# A nanobody against a HigA2-like helix-turn-helix domain

The target is a bacterial HigA2-like helix-turn-helix domain-containing protein.

Target sequence: MADDLGLTDVDAYMMELKAKLYTKSSALIKASKYTHEQIAHQMGTSRSRISRIANHGENNVSIELLIKLIATLEGKQAIKFAA

Starting nanobody, numbered sequentially like the target: QVQLVESGGGLVQAGGSLRLSCAASGNLSNVDAMGWYRQTPGSQRELVATIYFENGRFAGNTNYVDSVKGRFTISGDNAKNTVYLQMSSLKPEDTAVYYCNLDKKDEELGRYDEYWGQGTQVTVSS

This is the structural model for those sequences.
């Protein structure tokens, strides 16, 4: 299955996945009860970067960051971590 | 290690214009973006506009929140390390303290370090 995909097909898949993750992340930030400062603190990034992501202005985010944003904001891992 | 000095705020009638300036100095290596935010009493500081850097220079990429699109323009002067916000068709709801922001990317830690100016008051009378 993976061997049937060309390099451009895999690149297109990754671009589409990232776009979907970005759109979901932006919507979750906008709908969140948490401030951009609180989200930024949890994510180890700046308040200004969170604000830019929410407004679809930040195109250089990693897929890992977007997945972490979604997991955090949907409450699956909770904002605090119990040891 | 970064200093931001804002200027250009003031009192203006609705429909008027103002130009805000933000001069950046200090260690400007790895700057990712500069932008303008605003805050009204009882609210959180909100994004207004962003201008991005590439290779230590303003790259020309800009972004605006919907409420200011078509009225505000952010721009930069690489020679002066200065960012401008040209504000036109001002409305009373644009009244706020405007803050300059600078965001640096730390590639080793994956963190962003942000810096803020002191703020400049913009008051739009009806």
């Amino acid at each position: 299955m993976a061997d049937d995909l060309g390099l451009t097909d895999v690149d297109a898949y990754m671009m589409e996945l990232k776009a979907k993750l970005y759109t979901k992340s932006s919507a979750l930030i906008k709908a969140s009860k948490y401030t951009h400062e609180q989200i930024a603190h949890q994510m180890g990034t700046s308040r200004s970067r969170i604000s830019r992501i929410a407004n679809h202005g930040e195109n250089n985010v990693s897929i890992e960051l977007l997945i972490k944003l979604i997991a955090t904001l949907e409450g699956k891992q909770a904002i605090k971590f119990a040891a | 290690q970064v200093q931001l000095v804002e200027s250009g705020g003031g009192l203006v009638q609705a429909g008027g214009s103002l130009r805000l300036s933000c001069a950046a100095s200090g260690n400007l290596s790895n700057v990712d973006a500069m932008g303008w935010y605003r805050q009204t009493p009882g609210s959180q500081r909100e994004l207004v506009a962003t201008i991005y850097f590439e290779n230590g220079r303003f790259a020309g990429n800009t972004n605006y929140v919907d409420s200011v699109k078509g009225r505000f323009t952010i721009s930069g002067d690489n020679a002066k390390n200065t960012v401008y916000l040209q504000m036109s068709s001002l409305k009373p709801e644009d009244t706020a303290v405007y803050y300059c922001n600078l965001d640096k990317k730390d590639e080793e830690l994956g963190r962003y370090d942000e810096y803020w100016g002191q703020g400049t008051q913009v008051t739009v009378s009806s």

All structures and effects on binding described here are computational predictions, not measurements.

## The CDR1 and CDR2 side of the interface

The first variant combines Y52R and E114D. The binder's Y52, in CDR2, rests against target R52, G57 and E58 and hydrogen-bonds to the G57 backbone, while E114, in CDR3, touches target S46 and hydrogen-bonds to S48. The variant is a better predicted binder and becomes the reference. The new arginine forms a salt bridge with target E58, despite lying near the target's own R52. D114 keeps the bonds to S48 and adds one to the target R47 backbone. Either mutation could account for the gain.

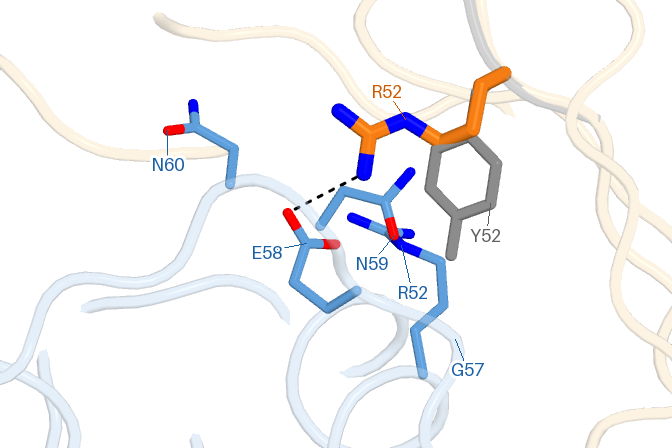
Y52R beside target R52, G57 and E58, with the old side chain gray, the new one orange and target residues blue. The close-ups each come from a single predicted structure, whose polar contacts are dashed; only those that persist from model to model count as bonds in the text.

Next, R52D replaces the arginine paired with target E58, and R111K changes a CDR3 residue lying against target G44. Predicted affinity falls sharply, and the reference stands. The complex cannot be modelled reliably. An aspartate near both binder D32 and target E58 may concentrate too much negative charge, although R111K could also contribute.

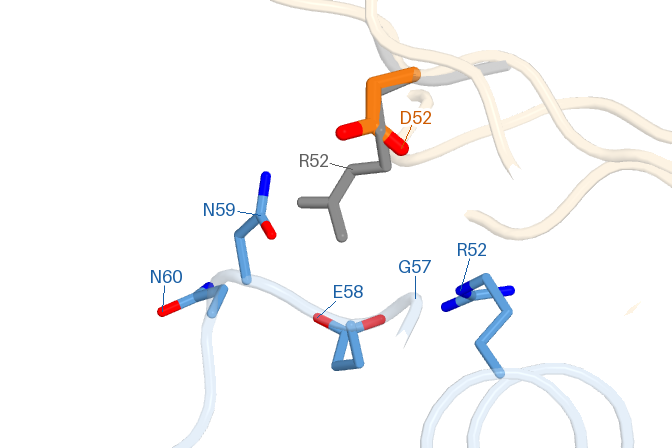
R52D overlaid on the reference pose, near target R52, E58 and N59.

A33R enlarges a CDR1 alanine that sits against target R52. The calculation strongly disfavors it and finds no dependable binding geometry. A long, positive side chain probably both crowds and repels the target arginine, so A33 stays.

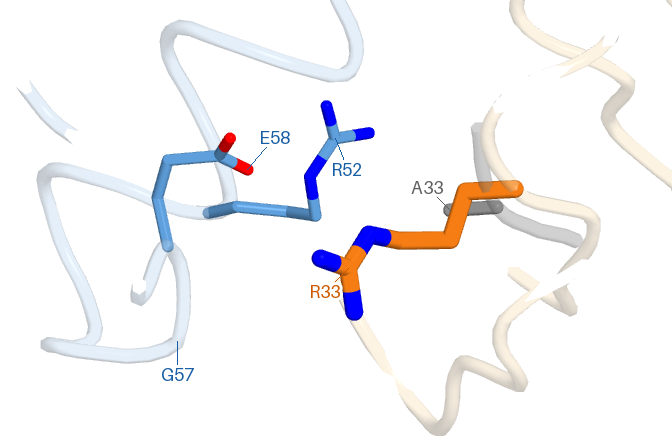
A33R with target R52, G57 and E58.

R52D is now paired with D32N. The binder's R52 bridges to target E58, while D32, in CDR1, forms a salt bridge with target R52 but also lies close to E58. The predicted effect is positive, and both mutations enter the reference. N32 hydrogen-bonds to target E58 and D52 to target N59, while binder Y112 gains a backbone hydrogen bond with target S46. Neutralizing position 32 plausibly relieves repulsion and lets the site accept an aspartate at 52. The earlier R52D variant also carried R111K, however, so the comparison is not clean.

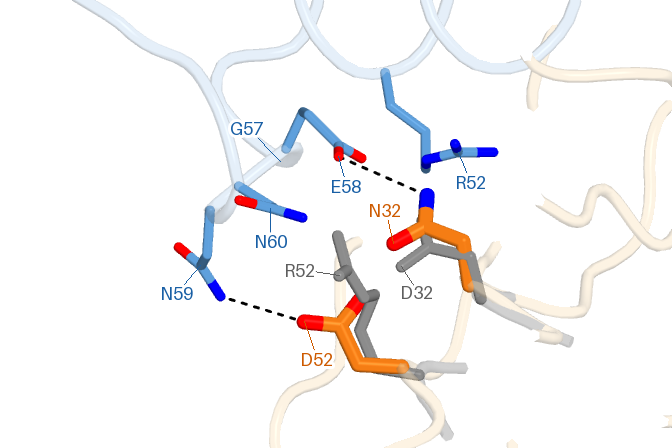
D32N and R52D with target R52, E58 and N59.

N32L puts a hydrophobic side chain in place of the asparagine bonded to target E58. It ranks lower and is dropped. Leucine only grazes target R52, and the CDR3 contacts rearrange, with Y112 losing its bonds to target S46 and N60 and gaining one to R49. The two residues are similar in size, which suggests that the polar amide is what matters.

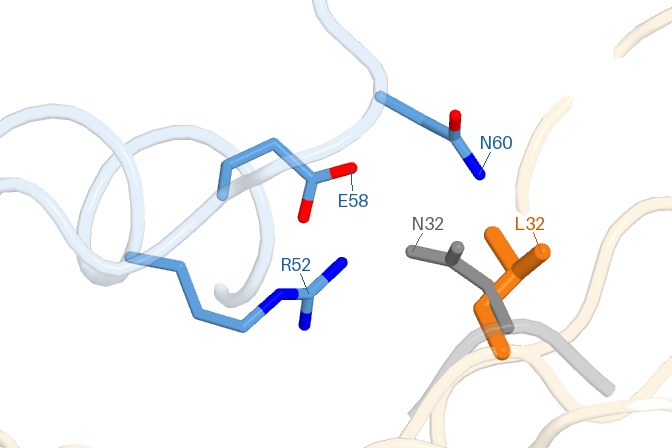
N32L near target R52, E58 and N60.

Another variant exchanges that amide for an acid with N32D and adds E108V, at a CDR3 position with no lasting target contact. It is a far poorer predicted binder, with no reliable placement, and is set aside. It recreates the D32 and D52 pairing near target E58, which fits the repulsion argument, but an effect of E108V cannot be excluded.

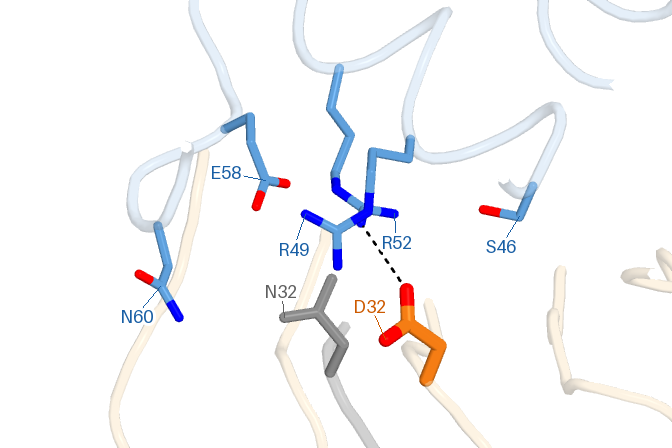
N32D with target R49, R52, E58 and N60.

N32G removes the side chain bonded to target E58, and L109A trims a CDR3 residue that makes no consistent contact. The predicted effect is strongly negative, so N32 and L109 remain. The binder's position becomes uncertain. Glycine cannot supply the amide's hydrogen bond and may loosen CDR1, while L109A might alter the shape of CDR3.

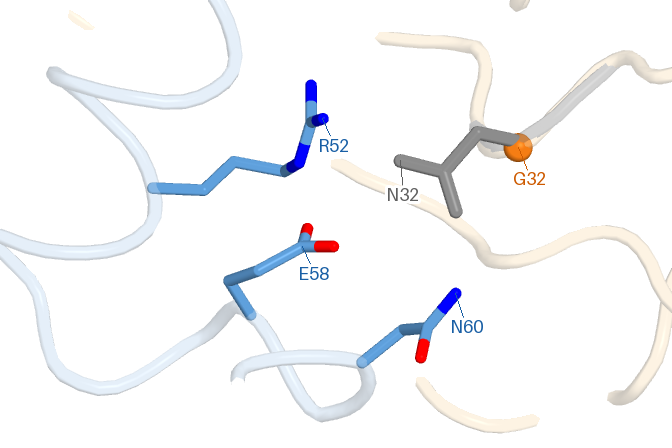
N32G overlaid on the reference pose, near target R52, E58 and N60.

## CDR3 and the target surface around S46

D103E and R111S come together. The binder's D103 hydrogen-bonds to target S46 and forms a salt bridge with target R52, whereas R111 only brushes target G44. This variant ranks far lower and is not kept. No trustworthy complex emerges. D103 has the more specific contacts to lose, but this pair cannot separate the two effects.

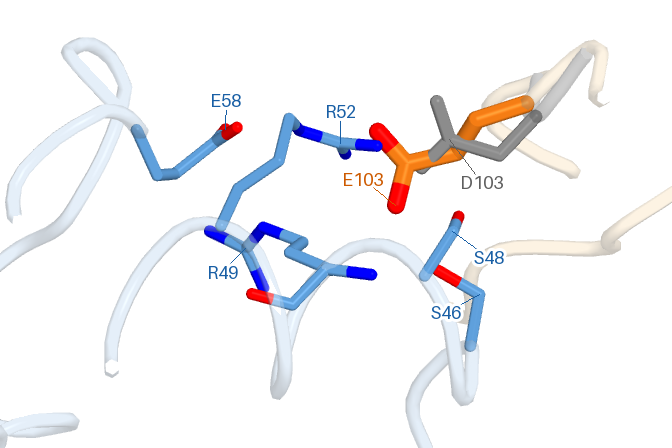
D103E overlaid on the reference pose, with target S46, S48 and R52.

K105Y changes a CDR3 lysine that has no persistent contact with the target. Predicted affinity rises, and Y105 joins the reference. The tyrosine makes no persistent contact either. Nearby, binder D103 now nestles against target R52, though it also approaches the like-charged E58. The contacts do not clearly explain the gain, which may come indirectly from loop shape or the loss of a positive charge.

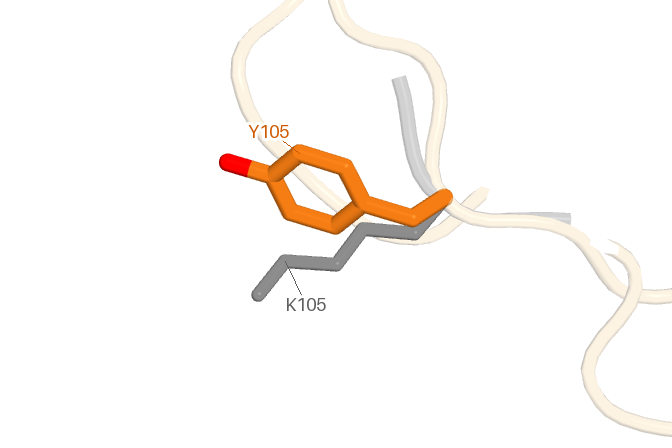
K105Y, with no target residue close enough to be drawn.

The next pair is Y112F and D114G. The binder's Y112 lies against target R49, hydrogen-bonds to N60 and makes a backbone bond with S46. D114 fits against target S46, R47 and S48, bonding to the backbone of the last two and to the S48 side chain. The calculation disfavors the pair, leaving the reference unchanged. F112 keeps only the R49 contact, and G114 hardly reaches S46. Target R52 trades its salt bridge with binder D103 for one with D52. The lost hydrogen bonds are a likely cost, though neither mutation is isolated.

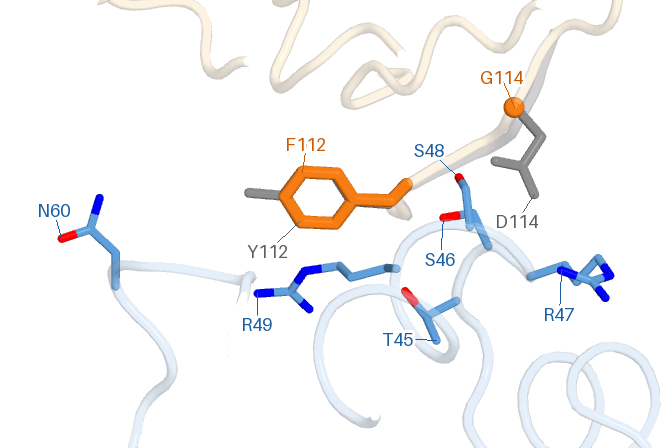
Y112F and D114G with target S46, R47, S48, R49 and N60.

R111K and D114N make conservative changes to the residues contacting target G44 and S46 through S48, respectively. The result is a poorer predicted binder and is not carried forward. K111 only skims G44. N114 retains the bonds to the target backbone but loses the one to the S48 side chain, and target R52 again switches from binder D103 to D52. Both variants that remove the charge at 114 thus show this switch, hinting that the carboxylate helps position CDR3, although each has a second mutation.

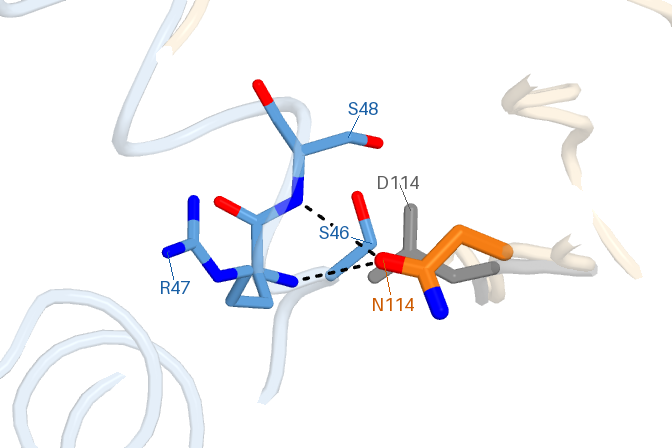
D114N with target S46, R47 and S48.

T50E and Y112E introduce acids where the binder's CDR2 threonine touches target R52 and its tyrosine meets target S46, R49 and N60. Predicted affinity drops steeply, and neither is retained. The model finds no convincing arrangement. Nearby arginines might seem to invite glutamates, but E50 may be too long for its space and E112 lacks the ring that lies against R49.

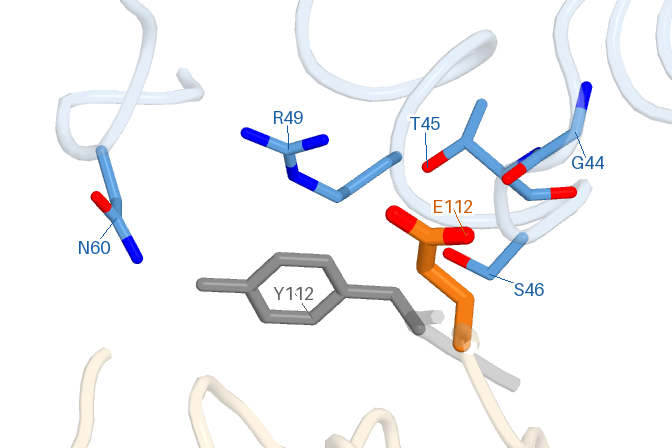
Y112E overlaid on the reference pose, with target S46, R49 and N60.

D114W alone replaces the aspartate bonded to target R47 and S48. It ranks far below the reference, which is kept, and yields no reliable complex. The bulky indole probably cannot fit this close to the target backbone, and it cannot accept hydrogen bonds as a carboxylate does.

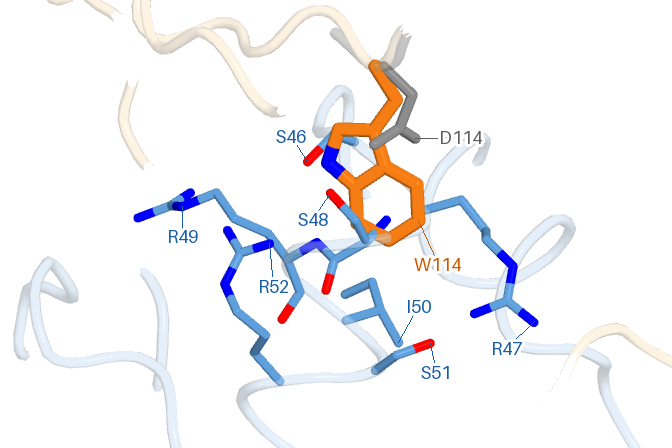
D114W overlaid on the reference pose, with target S46, R47 and S48.

Y112G alone removes the side chain that contacts target R49 and N60. The predicted effect is strongly negative, and Y112 stays. The binder has no well-defined placement. Glycine could in principle still make the backbone bond to target S46, so the loss points to the ring and hydroxyl, or to added loop flexibility.

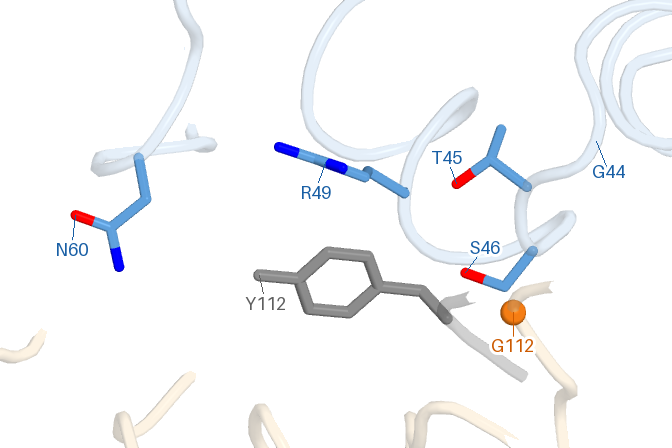
Y112G with target S46, R49 and N60.

D103E and Y112Q together alter the aspartate linking target S46 and R52 and the tyrosine against target R49. The pair is strongly disfavored by the calculation and is dropped. Again the docking is uncertain. Glutamine can hydrogen-bond but offers no aromatic face, and the longer acid may be a separate problem.

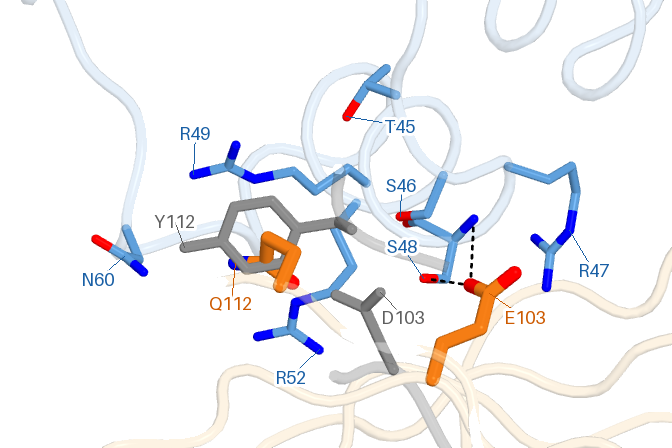
D103E and Y112Q with target S46, R49, R52 and N60.

D103E by itself keeps the charge at the residue bonded to target S46 and R52 but adds a methylene group. It is a much poorer predicted binder, with no dependable model of the complex, so D103 remains. This mutation is enough to account for the losses in both pairs that contain it. The site appears to need the precise reach of aspartate.

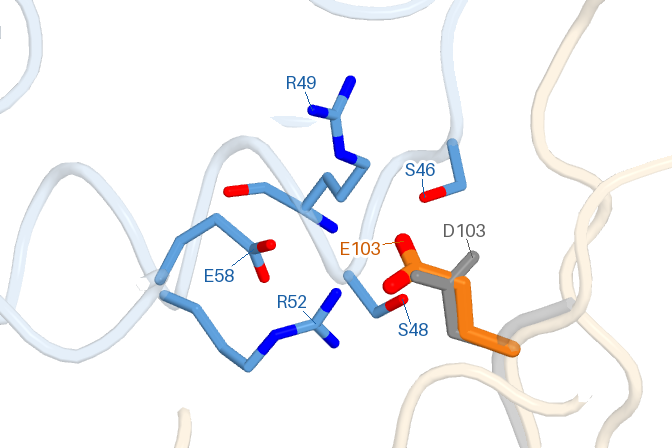
D103E overlaid on the reference pose, with target S46, S48 and R52.

## What the target wants from a binder

The best design carries D32N, Y52D, K105Y and E114D. It is a far better predicted binder than the starting nanobody, and its interface is modelled with moderate confidence.

Final sequence: QVQLVESGGGLVQAGGSLRLSCAASGNLSNVNAMGWYRQTPGSQRELVATIDFENGRFAGNTNYVDSVKGRFTISGDNAKNTVYLQMSSLKPEDTAVYYCNLDKYDEELGRYDDYWGQGTQVTVSS

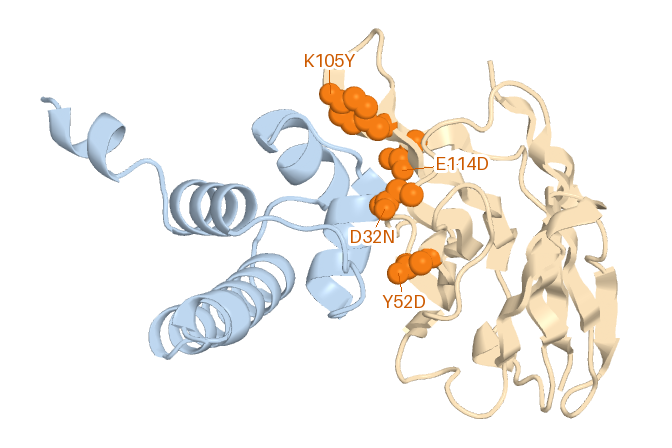
The final complex, with the target pale blue, the binder pale orange and side chains that differ from the start as orange spheres.

The predictions favor short acids in CDR3: D103 to link target S46 and R52, and D114 to bond to the R47 and S48 backbone and the S48 side chain. They favor tyrosine at 112, with its ring against target R49 and a hydrogen bond to N60. Tyrosine is also preferred to lysine at 105, without a direct contact to explain it.

On the CDR1 and CDR2 side, the favored arrangement has a small residue at 33 against target R52, a neutral amide at 32 for target E58 and, alongside that amide, an aspartate at 52 for target N59. Binder framework residues Y37, Q44, R45, L47, N63, Y64 and W116 also contact the target, but none is varied here.

The calculations argue against lengthening D103, placing a bulky ring at 114 or an arginine at 33, stripping the ring from 112, and making 32 hydrophobic. Less directly, they warn against acids at both 32 and 52. Although this target surface is rich in arginine, side-chain length and hydrogen-bond geometry appear to matter at least as much as opposite charge.